# Designing a minibinder against a bacterial N-acetyltransferase

The binder covers a patch on bacterial 2,3,4,5-tetrahydropyridine-2,6-dicarboxylate N-acetyltransferase where a helix near the C-terminus adjoins loops bearing aromatic and aliphatic side chains. Two helices of the 66-residue minibinder lie against this surface.

Target: MPERAIHGLFKRALQTLARVAPGAKSLRVTLHRWRGVTIGEGAWIGYDVILETSRPHLVRIGARSVISIRAMFVAHFRGAEGITVEDDVFIGPGAIILPNVTIGRGAVVTAGSVVSSSVPPMTVVQGNPARPIAMCGVTLAGDHTLAAFYRSLRPIKKAPRAER

Starting binder: MDIQDEVAETLDKVIEKSDEPIVMDFISIFLKFLGNDEKMERLLEAGRLYLEGDEDDAREILEELQ

The two are predicted to dock like this:
């Protein structure tokens, strides 16, 4: 019972403001922090993002991570351990992150993916349910270029022997 | 140099030029179409148009690709 009804109403109002406020790295981040979301330095929060409407303390966003437009974090199911996004993660537009998930450092969630299981570090996942499609050698959301990220990709599929 | 590498380099210039939300559309489309040369050629065109200041034409291509 950590939250009173009045505090819950205030946090929901801040979530609404943060969905539409300008400043992806400034005001929008500040509004979510005031709601109780833990957000690391340099994180980027897109428009229309939902970071758990009722229990914001269950969500943690690591440094330099990017949460793209319309991503939705749902963390409040019974027994929930919450959602943790580590540092340097890229969450693509419209992705849905379900409860009890840790998204490892440098992971990439492609647009529209539904993440129901934790994602290992430096792993690109896609789909509903999201599954690994590649490993990456450098981070996308950090200080690296897109070209460096692309050149570091190693697909997660083994060709049959005949393709050798 | 393959087309995807050329697209990635061009998009790095887009990222450097702008911090607008459209940058995320470029990145997400690049990731969506890895390995698809036809779509990468189209995305390259959108990136070049954006860099040249033809942002409306670039947006039209991005909407086509989404």
């Amino acid at each position: 019972m950590p939250e009173r009804a009045i505090h819950g109403l205030f946090k929901r109002a801040l979530q609404t403001l943060a969905r539409v406020a300008p400043g992806a790295k400034s005001l929008r981040v500040t509004l979510h922090r005031w709601r109780g979301v833990t957000i690391g330095e340099g994180a980027w929060i897109g428009y229309d993002v939902i970071l758990e409407t009722s229990r914001p303390h269950l969500v943690r966003i690591g440094a330099r991570s990017v949460i793209s437009i319309r991503a939705m974090f749902v963390a409040h199911f019974r027994g929930a351990e919450g959602i943790t996004v580590e540092d340097d993660v890229f969450i693509g537009p419209g992705a849905i992150i379900l409860p009890n998930v840790t998204i490892g450092r440098g992971a990439v969630v492609t647009a529209g993916s539904v993440v129901s299981s934790s994602v290992p570090p430096m792993t690109v996942v896609q789909g509903n349910p999201a599954r690994p499609i590649a490993m990456c050698g450098v981070t996308l959301a950090g200080d690296h270029t897109l070209a460096a990220f692309y050149r570091s990709l190693r697909p997660i599929k083994k060709a049959p022997r005949a393709e050798r | 140099m393959d087309i995807q590498d050329e697209v990635a380099e061009t998009l790095d210039k887009v990222i450097e030029k702008s911090d607008e939300p459209i940058v995320m559309d470029f990145i997400s489309i690049f990731l969506k179409f890895l390995g698809n040369d036809e779509k990468m050629e189209r995305l390259l065109e959108a990136g070049r148009l954006y860099l040249e200041g033809d942002e409306d034409d670039a947006r039209e291509i991005l909407e086509e690709l989404q």

Every structure and effect described here comes from computational prediction, and none is measured. Each trial alters the incumbent, the best design so far, and substitutions always name binder residues.

## 1. D12N and S28D

D12, in helix 1, packs against target T145 and L146 and hydrogen-bonds to the backbone of L146 and A147. S28, in helix 2, rests on target P93. For predicted binding, the pair is severely detrimental, and no reliable pose emerges. Asparagine may be a poorer partner for the backbone amides, or the new aspartate may sit badly against proline.

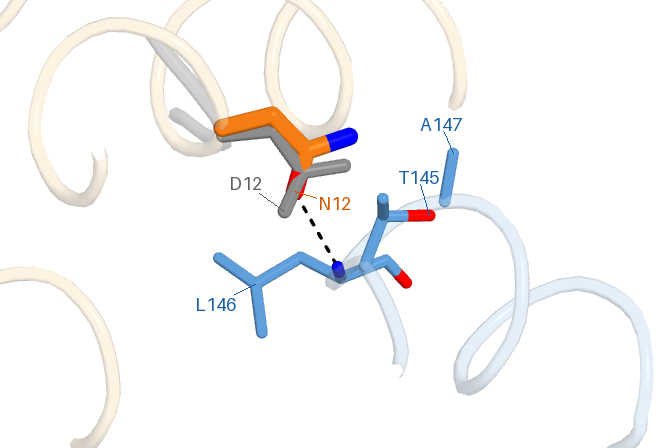
D12N beside target T145, L146 and A147, with the old side chain gray, the new one orange and target residues blue. The close-ups each come from a single predicted structure, whose polar contacts are dashed; a bond that most other predictions lack is treated as absent in the text.

## 2. D12F and M24T

These substitutions replace the backbone-bonding aspartate and M24, which lies in helix 2 against target W44, V66 and F90. Modelled engagement falls far below the incumbent's, and the binder's placement is uncertain. Phenylalanine cannot make D12's hydrogen bonds, though threonine's shorter reach may also contribute.

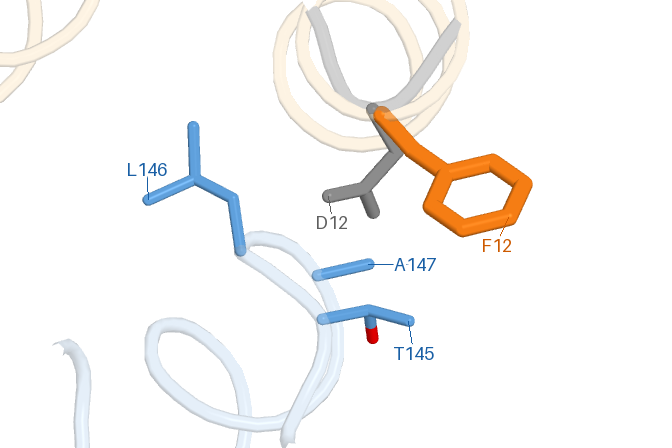
D12F, laid onto the earlier design's pose, with target T145, L146 and A147.

## 3. Q4S and F30L

Q4 in helix 1 and F30 in helix 2 both touch target Y150, and F30 also meets L146. The substitutions are expected to lower affinity sharply, and the complex has no dependable arrangement. Both side chains shrink, which plausibly leaves the tyrosine poorly covered.

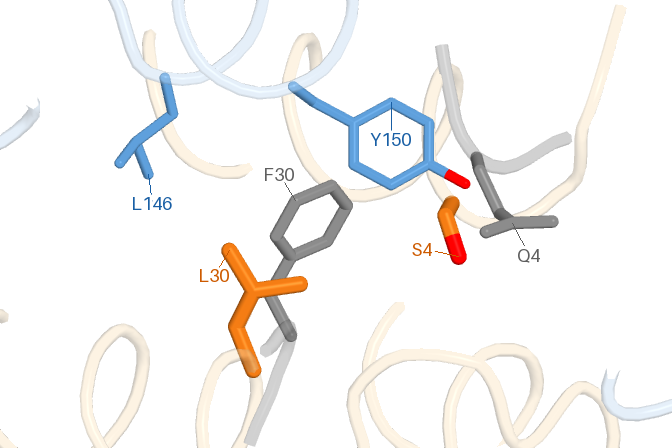
F30L and Q4S with target L146 and Y150.

## 4. D5A and M24V

D5, in helix 1, touches target Y150 and forms a salt bridge with R151, while M24 covers W44, V66 and F90. The binder carrying both substitutions roughly matches the incumbent in predicted binding and is not kept. A5 still touches Y150 but loses the bridge, and V24 only grazes target S68. Neither the bridge nor the methionine's packing appears essential here.

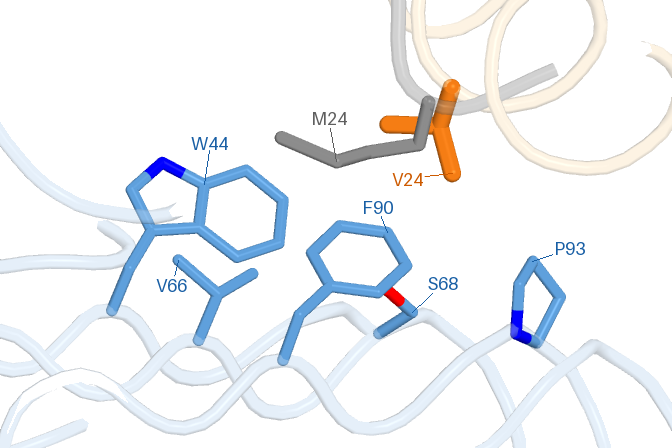
M24V with target W44, V66, S68, F90 and P93.

## 5. A8Y and D12R

A8 sits one helical turn from D12, against target L146 and A147. The variant's predicted affinity sinks far below the incumbent's, with no trustworthy pose. Tyrosine may crowd a close approach between helices, and arginine cannot accept hydrogen bonds as aspartate does.

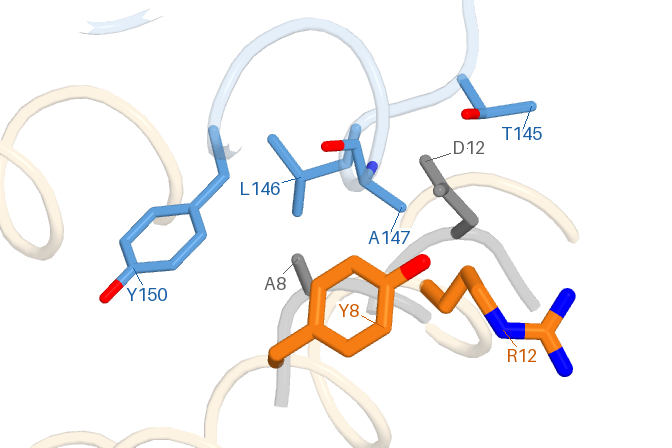
A8Y and D12R with target T145, L146, A147 and Y150.

## 6. D12Y and L31Y

Tyrosines replace D12 and L31, a helix 2 residue lying against target F90 and F149. The computed outcome is a large loss of binding, with no settled position for the binder. Losing the carboxylate could explain this, as could forcing a larger, more polar group between the phenylalanines.

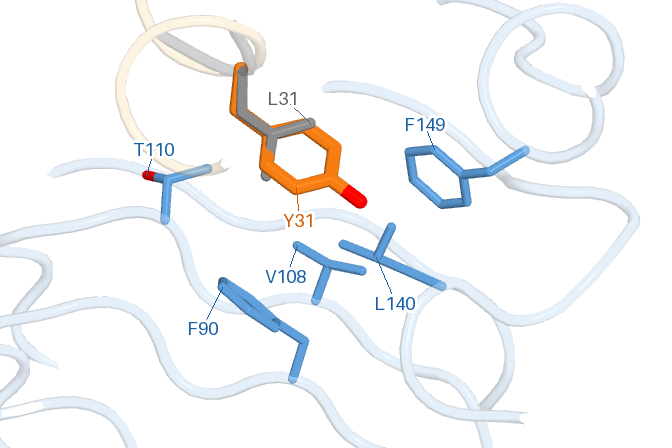
L31Y, laid onto the earlier design's pose, with target F90, V108, L140 and F149.

## 7. Q4L and S28Y

Q4 contacts target Y150, and S28 contacts P93. As far as modelled binding goes, the pair is highly detrimental and yields no credible pose. Tyrosine may be too bulky beside P93, or position 4 may prefer a polar group.

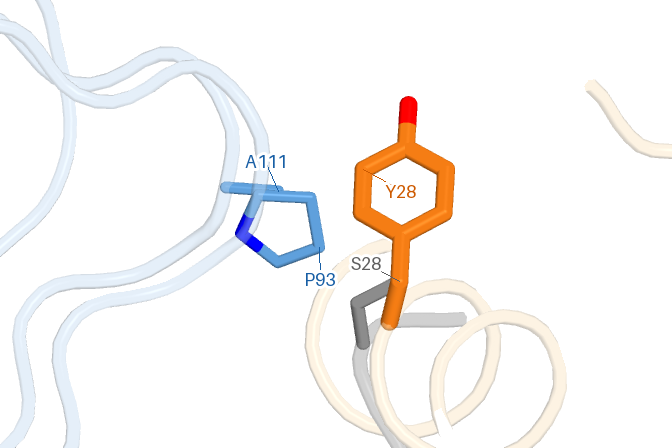
S28Y with target P93 and A111.

## 8. Q4D and P21E

Q4 lies on target Y150, whereas P21, early in helix 2, has no stable contact. Predicted engagement improves, and the variant becomes the incumbent.

D4 keeps the Y150 contact. E21 forms a salt bridge with target R28 and packs against W44 and Y47, and binder I27 gains a contact with target L140. Glutamate suits this spot because its methylenes can lie on aromatic rings while its charge reaches arginine. That is a plausible source of the gain, though Q4D may share in it.

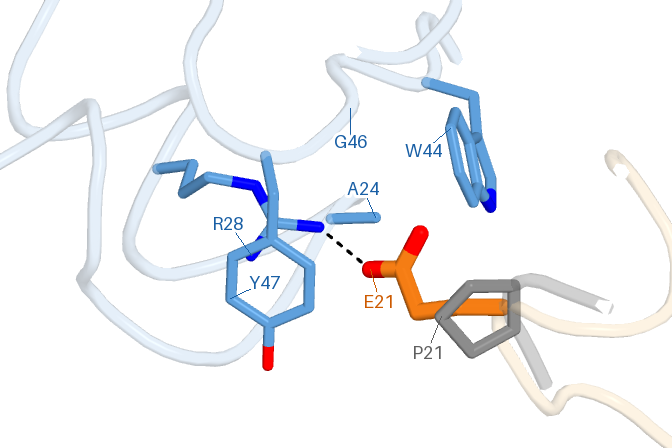
P21E with target R28, W44, G46 and Y47.

## 9. D5W and D12W

D5 pairs with target R151, and D12 bonds to the backbone at L146 and A147. The two tryptophans are expected to weaken affinity greatly, and no convincing complex forms. Since position 5 tolerates losing its charge in trial 4, added bulk or the loss of D12 is the likelier cause.

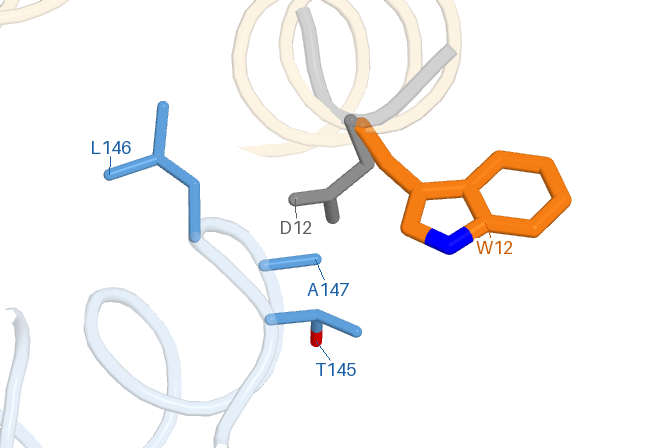
D12W, laid onto the earlier design's pose, with target T145, L146 and A147.

## 10. I3Q and N36W

Neither I3 in helix 1 nor N36 in a loop makes a consistent contact with the target. This binder underperforms the incumbent by a wide margin in predicted binding, and its pose is unresolved. The original contacts offer no explanation, although an effect on the binder's own fold is possible.

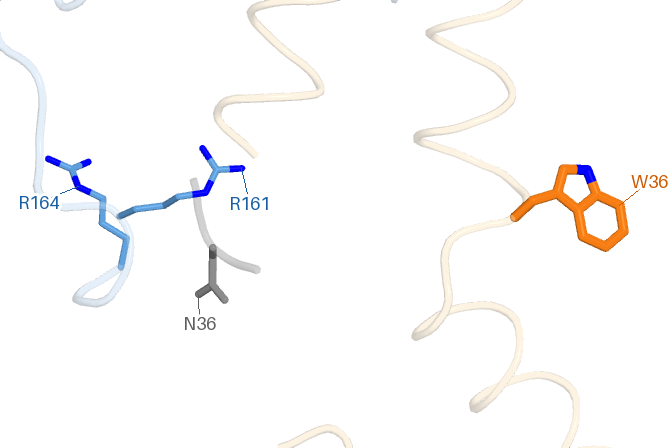
N36W, laid onto the earlier design's pose, with target R161 and R164.

## 11. D4S and A8E

D4 touches target Y150, and A8 fits against L146 and A147. The variant's computed affinity drops far below the incumbent's, with no reliable placement. As with tyrosine in trial 5, position 8 may lack room. However, serine at position 4 also features in the loss in trial 3, so either substitution could be responsible.

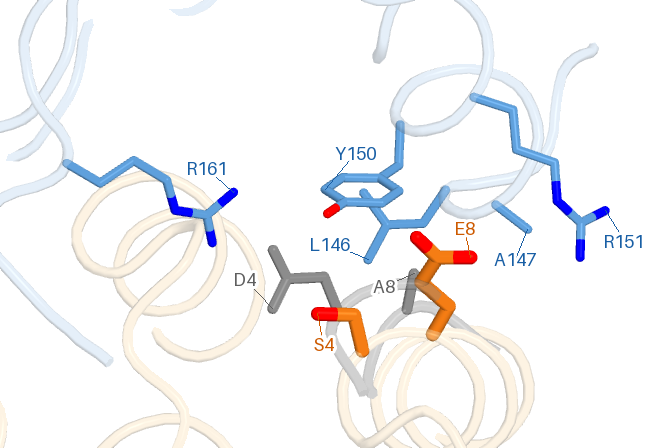
A8E and D4S with target L146, A147, Y150 and R151.

## 12. D12E and M24S

D12 holds the backbone of target L146 and A147, and M24 now packs on W44 and V66. The predicted outcome is a major loss of binding, without a well-defined pose. Glutamate retains the charge but adds a methylene, so reach may matter as much as charge at position 12. The effect of M24S cannot be separated out.

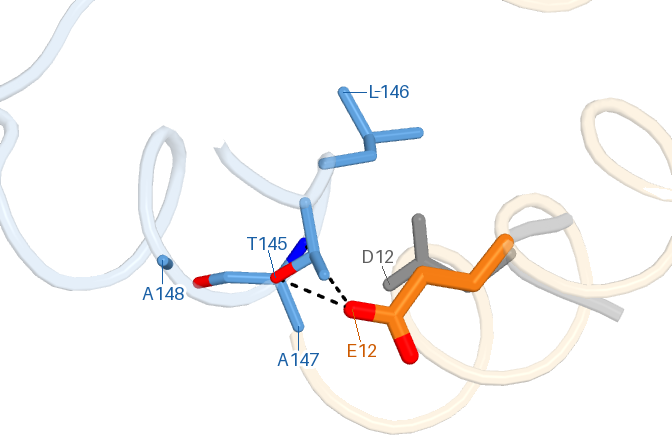
D12E with target T145, L146, A147 and A148.

## 13. D5E and E21P

D5 contacts target Y150 and R151, while E21 engages R28, W44 and Y47. For modelled binding the pair is about neutral, and the incumbent stays. E5 retains the salt bridge and Y150 contact and adds packing against R151, whereas the restored proline makes no lasting contact. A gain at one site may offset a loss at the other, or both effects may be small.

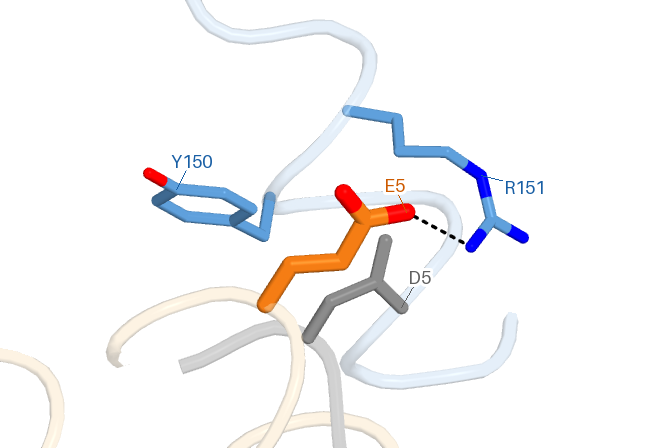
D5E with target Y150 and R151.

## 14. I3M and D5E

I3 has no regular target partner, and D5 touches Y150 and bridges to R151. Computed engagement improves, making this variant the incumbent.

E5 again both packs against R151 and pairs with its charge, and E21 gains a hydrogen bond to the backbone of target Y47. M3 makes no persistent contact. The longer acid probably fits the arginine better, but an indirect contribution from methionine remains possible.

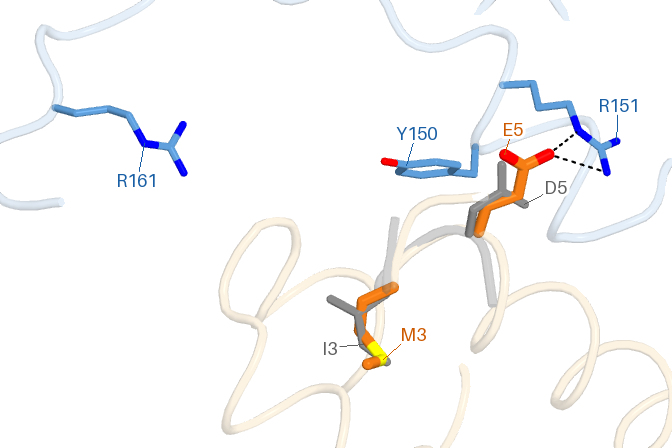
D5E and I3M with target Y150, R151 and R161.

## 15. E9M and S28Q

E9, in helix 1, forms a second salt bridge with target R151, and S28 rests on P93. The substitutions are expected to lower affinity and are not retained. M9 only brushes target A147 and R151, Q28 still packs on P93, and E21 loses its hydrogen bond to Y47. The missing salt bridge is a likely cause, though the larger residue at 28 could also shift the binder.

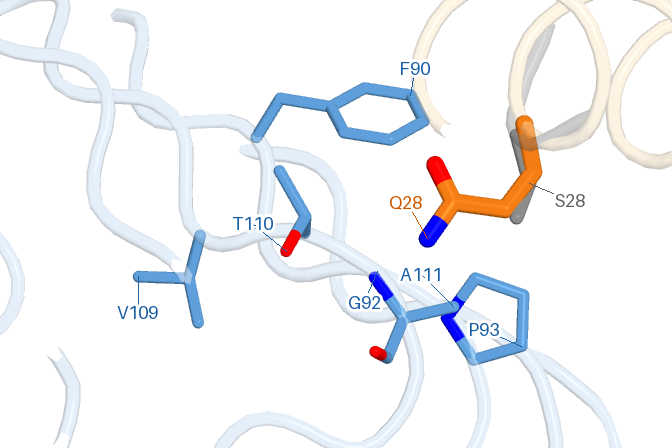
S28Q with target F90, P93, T110 and A111.

## 16. K32Q and F33S

K32 and F33 lie at the end of helix 2, and neither holds a contact with the target. The binder carrying both substitutions outperforms the incumbent in predicted binding and replaces it. Q32 just reaches target A111, and S33 has no stable partner, so contacts do little to explain the gain. Removing a positive charge may suit a site that presents arginines, but neither substitution is tested alone.

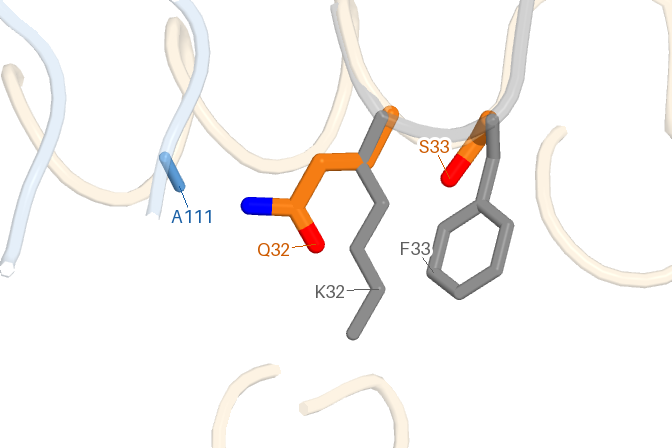
K32Q and F33S with target A111.

## 17. E5L and A8L

E5 engages target Y150 and R151, and A8 sits against L146 and A147. The variant's expected affinity falls far below the incumbent's, and no dependable pose remains. Alanine is tolerated at position 5 in trial 4, so crowding at position 8 seems a better explanation than the lost charge alone.

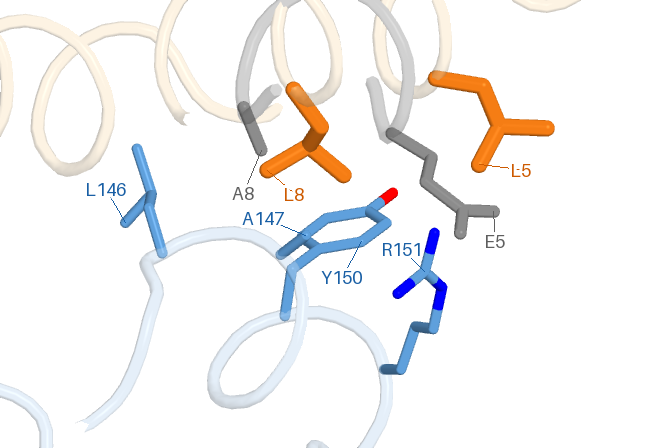
A8L and E5L with target L146, A147, Y150 and R151.

## The resulting design

The best design comes from trial 16 and carries I3M, Q4D, D5E, P21E, K32Q and F33S. Its predicted binding is far better than the starting binder's, and its interface is modelled with confidence.

Final binder: MDMDEEVAETLDKVIEKSDEEIVMDFISIFLQSLGNDEKMERLLEAGRLYLEGDEDDAREILEELQ

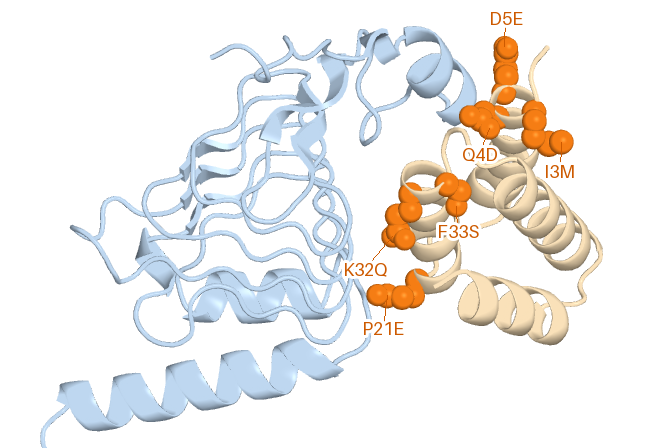
The whole final complex, with the target pale blue, the binder pale orange and side chains that differ from the start as orange spheres.

## What the target wants from a binder

The predictions favor a close fit along the target helix spanning L146 to R151. That means aspartate at binder position 12 for the backbone of L146 and A147, alanine at 8, and glutamates at 5 and 9 for R151, although the charge at 5 appears dispensable. Binder D2, D4, E5, F30 and L34 surround target Y150, while L11, I15 and F30 cover L146.

Across the rest of the site, the favored design places glutamate at 21 against target R28, W44 and Y47, with binder D19 also engaging W44. Hydrophobic I27 meets target F90 and L140, L31 meets F149, and the small S28 rests on P93. Binder M24 packs on W44 and V66 but seems replaceable.

The predictions argue against replacing D12 or enlarging A8 or S28, since every variant that does so fares worse. Each of those variants carries a second substitution, so these cautions are inferences from recurring patterns. Positions without steady target contacts also deserve care, because changes there accompany both a predicted gain and a large predicted loss.